The binder covers a largely helical face of phage integration host factor, together with the adjoining strands and loops. It is an 85-residue minibinder that meets this surface mainly through its third and fourth helices and the loop between them.

Target sequence: MSKDKTMNRTDVARAISQYTGYRMKDVLAILQMEDEVITQAISQGISIKNHKLWKLNIKKKPEKVAWDGISKKTFIQPEKYVVKFVPLSRLKEAIDTYNEEND

Starting binder: DEEDEEEDDEIFRRAEAEARRFASGENSELLRKYIEELRNSRDMSNKEIANIVVEAMLRLGVYDLDFVRAMLLAAIALRRRRRRD

The two are predicted to dock like this:
């Protein structure tokens, strides 16, 4: 049961508001604007780092020949950019703690 | 009211100081210009604020969310002052 808990944006904002004393309305606005900054930055080819927690890296995947299982033939998969989520040390440590408590 | 103004001024001051940690030399002047752009707009939408922050990221070469959060906090503090008028 505890493994199914998920915090949404409102839950995060409430925790921040309680911790800092900032109003919920202002915290929500900041979180929403941060999402907009991330989206706009990615659309412009900008990778983003959240210090020690994660990075969003934009990686170029080269053109390659791929198999289409439906048509039973190969096709050219064009070169494209993708976003890679890269967990960093603080997230790796956090999940290690959880694993230790659930071994 | 005067206490609210002082609180918003302190929030802005701390946010600006945090943002300045990411800029030195010529980049300090660029950052000052972006902060002034935030200060000079009375009716800036969330999307417009986000655009300014992204442009600042590109021009300063700063891609850290700590910088983004400092700029957004500064913008919110400035917007709160305007709405009291």
């Amino acid at each position: 049961m505890s493994k199914d808990k998920t915090m949404n944006r409102t839950d995060v904002a409430r925790a921040i508001s309680q911790y800092t004393g900032y109003r919920m309305k202002d915290v929500l606005a900041i979180l929403q604007m941060e999402d907009e900054v991330i989206t706009q930055a990615i659309s412009q080819g900008i990778s983003i780092k959240n210090h020690k927690l994660w990075k969003l890296n934009i990686k170029k995947k080269p053109e390659k020949v791929a198999w289409d299982g439906i048509s039973k033939k190969t096709f050219i998969q064009p070169e494209k950019y993708v976003v890679k989520f890269v967990p960093l040390s603080r997230l790796k440590e956090a999940i290690d703690t959880y694993n230790e408590e659930n071994d | 009211d005067e206490e609210d103004e002082e609180e918003d001024d302190e929030i802005f001051r701390r946010a600006e100081a945090e943002a300045r940690r990411f800029a030195s030399g010529e980049n300090s002047e660029l950052l000052r210009k972006y902060i002034e752009e935030l200060r000079n707009s009375r009716d800036m939408s969330n999307k417009e604020i986000a655009n300014i922050v992204v442009e600042a990221m590109l021009r300063l070469g700063v891609y850290d969310l700590d910088f983004v959060r400092a700029m957004l906090l500064a913008a919110i503090a400035l917007r709160r002052r305007r709405r009291r008028d």

All structures and binding changes here are computed predictions, not experimental observations. Each mutant carries replacements in the binder and is compared with the template, the best design so far.

Q: Is L65S a good or bad idea for binding?

A: A bad one; predicted affinity falls sharply. Leu65, in helix 4, nestles among the target's Glu34, Ile38, Ile48, Asn50 and Trp54, and forms a backbone hydrogen bond with target Lys49. The mutant has no reliable docked position. Small, polar serine probably leaves this largely greasy pocket unfilled.

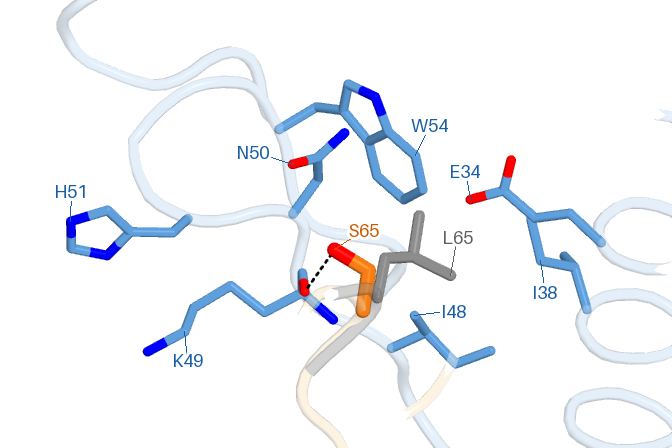
L65S near target Ile38, Ile48 and Trp54, with the old side chain gray, the new one orange and target residues blue. These views use one predicted model apiece and draw its polar contacts as dashes; only those that persist from model to model count as bonds in the text.

Q: Is binding preserved, improved or reduced by R69T+R80K?

A: Reduced, in the prediction. In helix 4, Arg69 forms a salt bridge with target Glu34 and a hydrogen bond with Asn50; threonine only grazes Glu34. Lys80 retains Arg80's salt bridge to target Asp26. That points to losing Arg69 as the likelier cause, though neither replacement is tested alone.

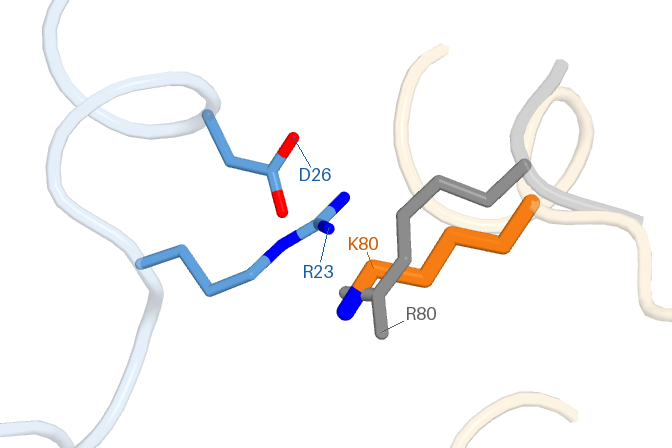
R80K beside target Arg23 and Asp26.

Q: How does Y63F+L72M rank against the template?

A: Far below it in predicted binding. The loop residue Tyr63 rests on target Ile46, while Leu72, in helix 4, lies against target Met33 and Glu34. One loses a hydroxyl and the other becomes longer and more flexible. With no dependable complex modelled, the blame cannot be divided.

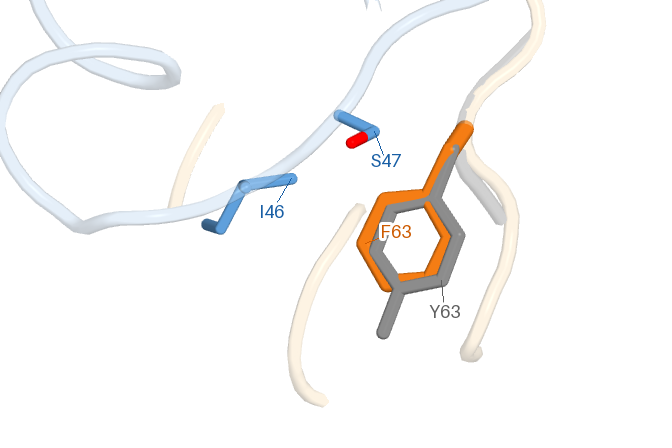
Y63F beside target Ile46 and Ser47.

Q: Is L72F a good or bad idea?

A: Bad; computed binding drops, and the placement becomes uncertain. Phenylalanine is hydrophobic like leucine, but its rigid ring may fit poorly against target Met33 and Glu34.

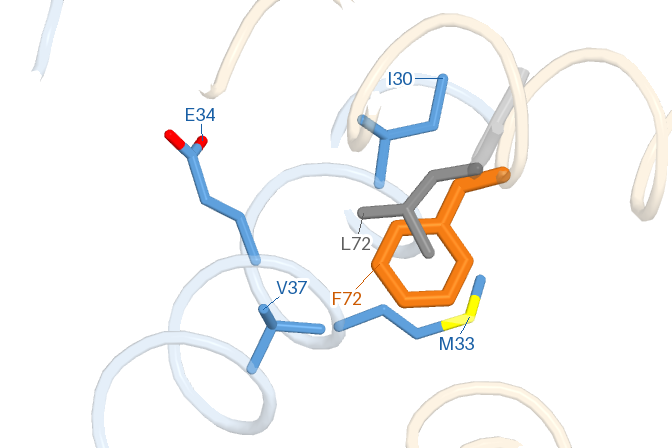
L72F among target Ile30, Met33, Glu34 and Val37.

Q: Does N46Q+L72D preserve, improve or reduce binding?

A: It greatly reduces predicted binding, leaving no trustworthy pose. Asn46, in helix 3, and Leu72 both touch target Met33. Glutamine merely lengthens the first, whereas aspartate would put a negative charge beside greasy Met33 and acidic Glu34. Aspartate is the stronger suspect, although it is not isolated.

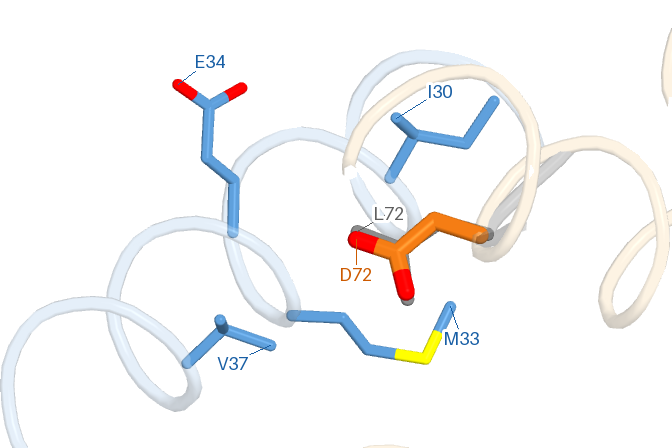
L72D, laid onto the template's pose, among target Ile30, Met33, Glu34 and Val37.

Q: Where does V68M rank against the template?

A: Far below, by prediction. Val68, in helix 4, sits against target Val37. The mutant cannot be placed with confidence, perhaps because methionine is too long for this close meeting of helices.

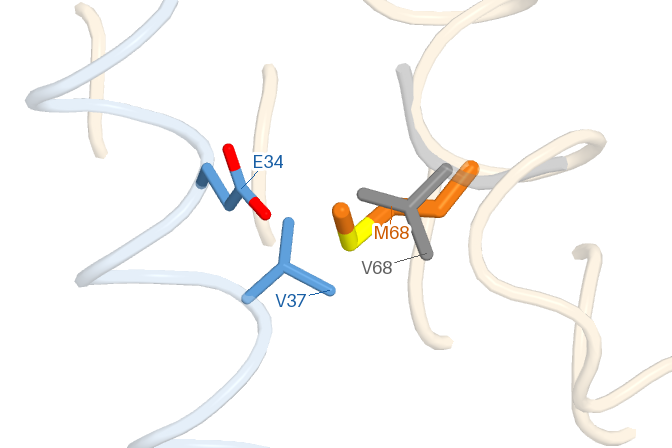
V68M beside target Glu34 and Val37.

Q: Good idea or bad: A50Q+L72V?

A: Bad; modelled affinity declines. In helix 3, Gln50 touches target Glu36 and Val37, as alanine does. The shorter Val72 keeps target Met33 but loses Glu34. Binder Val53 also leaves target Val37, while binder Val54 gains Gln40. The packing seems to shift, and either replacement could be responsible.

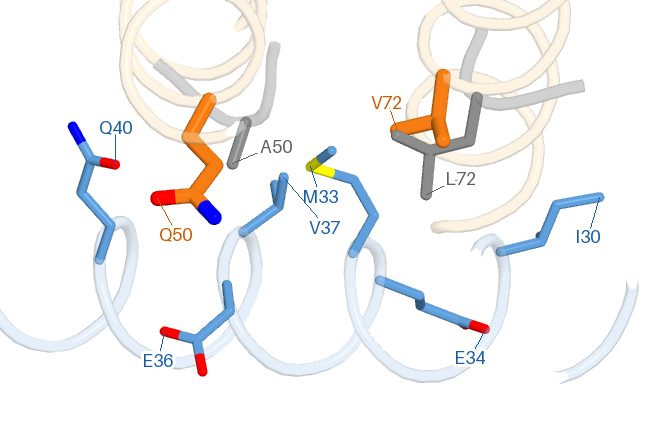
A50Q+L72V along target Met33, Glu34, Glu36 and Val37.

Q: Is binding preserved, improved or reduced by N51K?

A: Preserved, as computed. Asn51, in helix 3, hydrogen-bonds to target Gln40, which lysine only brushes. That bond appears dispensable, and the template stays unchanged.

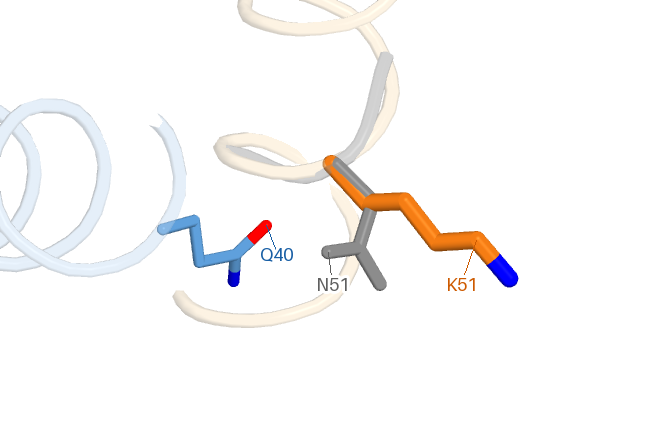
N51K beside target Gln40.

Q: How does V54L+L65S compare with the template?

A: It ranks lower in predicted binding. Leucine adds bulk where Val54, in helix 3, meets target Val37, and serine again removes the pocket-filling Leu65. L65S is damaging alone, and without a credible pose the effect of Leu54 stays unclear.

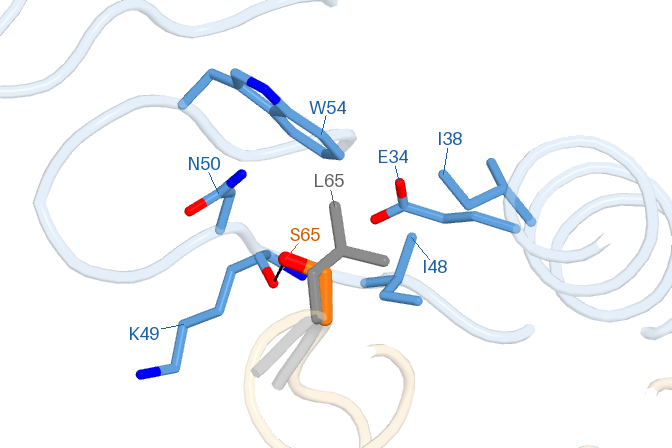
L65S among target Glu34, Ile38, Ile48 and Trp54.

Q: Is V68L a good or bad idea?

A: Bad; predicted binding falls steeply, with no settled pose. Leucine, like methionine, extends farther than valine, suggesting that the space against target Val37 admits only a compact side chain.

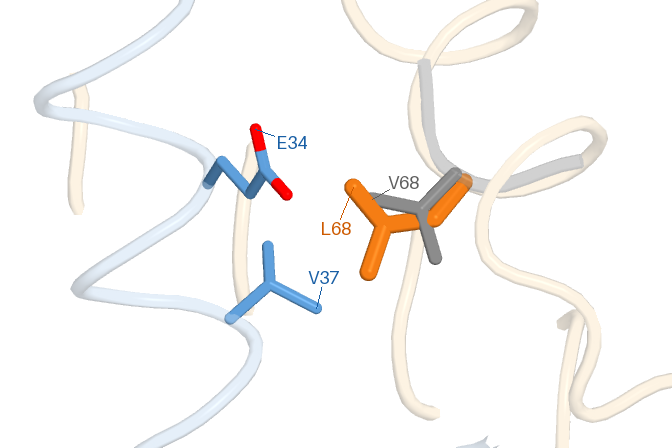
V68L beside target Glu34 and Val37.

Q: Does K47N+D66S preserve, improve or reduce binding?

A: It preserves predicted binding, and the template stands. At position 47 in helix 3, asparagine skims target Glu36 and Gln40 just as lysine does. In helix 4, serine gives up Asp66's faint contact with target His51. Neither original side chain seems to contribute much.

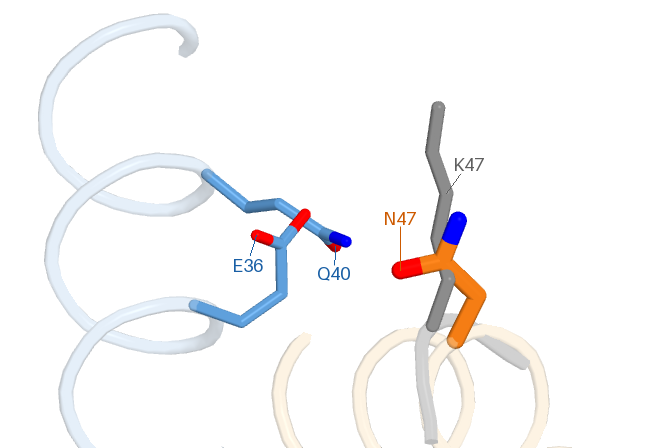
K47N near target Glu36 and Gln40.

Q: Where does K47Q+L65I rank?

A: About level with the template in predicted binding, so it is not adopted. Gln47 gains a hydrogen bond to target Glu36. Ile65 keeps most of leucine's pocket and the backbone bond to target Lys49, but loses Trp54. Either both replacements are mild or their effects cancel.

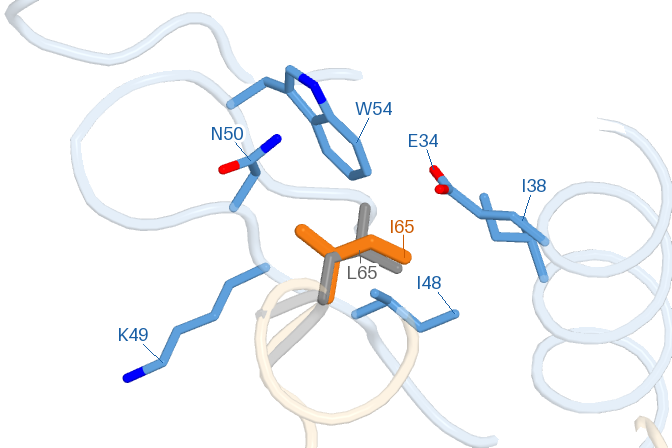
L65I among target Ile38, Ile48, Lys49 and Trp54.

Q: Good idea or bad: N46F+N51T?

A: Good; predicted affinity rises greatly, and this becomes the template. Where Asn46 touches only target Met33, phenylalanine spreads across Ala29, Gln32 and Met33. Thr51 maintains the hydrogen bond to target Gln40. The ring's broader hydrophobic cover is a plausible explanation, but the gain belongs to the pair.

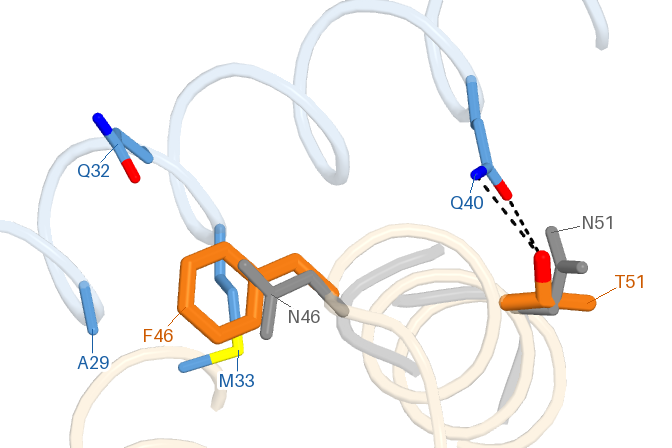
N46F+N51T beside target Ala29, Gln32, Met33 and Gln40.

Q: Is binding preserved, improved or reduced by K47L+V53N?

A: Strongly reduced, in the model, with no convincing complex. In this template, Lys47 leans on target Glu36 and has a backbone hydrogen bond involving Gln40, while Val53, also in helix 3, touches target Val37. The mutant puts a greasy group beside a charge and a polar amide against a greasy patch; either could hurt.

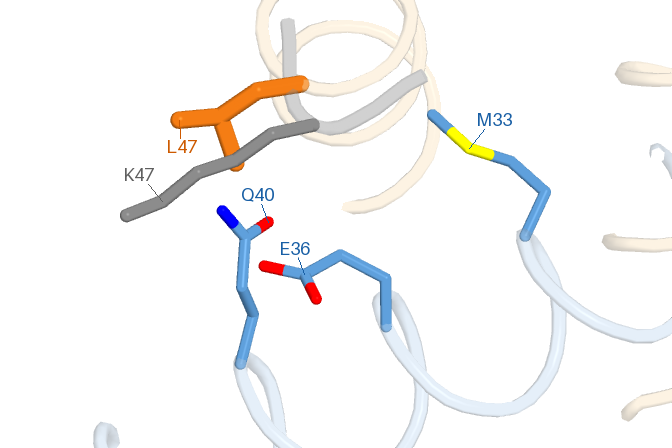
K47L near target Met33, Glu36 and Gln40.

Q: How does R80S rank against the template?

A: Level in computed binding, and it is not carried forward. Arg80 pairs with target Asp26 but also sits near the like-charged Arg23. Serine gives up the salt bridge and hydrogen-bonds to Arg23 instead, so lost attraction and relieved repulsion may balance.

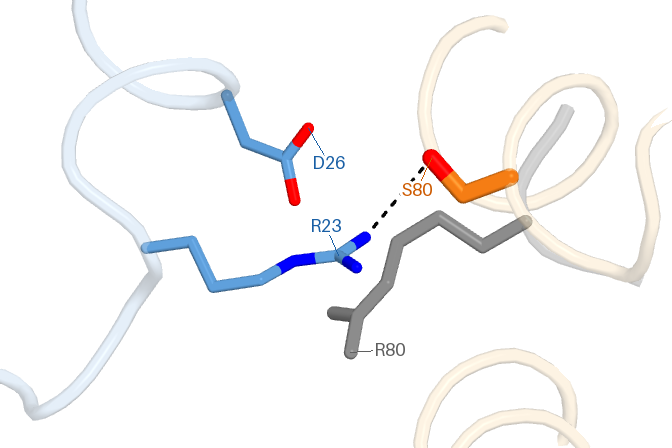
R80S beside target Arg23 and Asp26.

Q: Is Y63N a good or bad idea?

A: Good; predicted binding strengthens, making this the template. Asparagine trades tyrosine's packing on target Ile46 for contact with Ser47 and a hydrogen bond to its backbone. The loop's backbone bond to target Lys49 persists. A short amide seems well suited to the backbone exposed beside the target's strand.

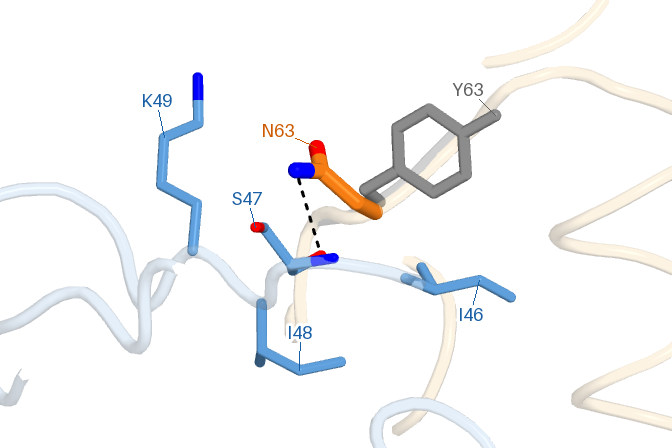
Y63N beside target Ile46, Ser47, Ile48 and Lys49.

The best design overall carries N46F+N51T+Y63N. It has a confidently modelled interface and is predicted to bind far better than the start.

Final binder: DEEDEEEDDEIFRRAEAEARRFASGENSELLRKYIEELRNSRDMSFKEIATIVVEAMLRLGVNDLDFVRAMLLAAIALRRRRRRD

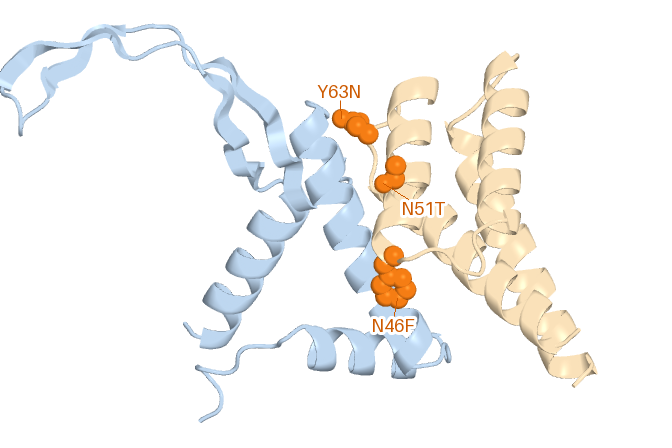
The final complex, with the target pale blue, the binder pale orange and side chains that differ from the start as orange spheres.

The predictions favor closely fitted hydrophobic side chains along the target's helix. On the binder, that means valine at 68 against target Val37, leucine at 72 against Ile30 and Met33, and leucine or perhaps isoleucine at 65 in the pocket by Ile38 and Ile48. Phenylalanine at 46, tested together with threonine at 51, extends the cover toward target Ala29.

Around this core, the predictions favor asparagine at binder position 63 to meet the backbone of target Ser47, and probably arginine at 69 to pair with target Glu34. Binder positions 51, 66 and 80 look more tolerant, as does 47 for polar replacements. Avoid serine at 65, longer side chains at 68 and a ring at 72. On the weaker evidence of paired replacements, also avoid other changes at 72 and a polar residue at 53.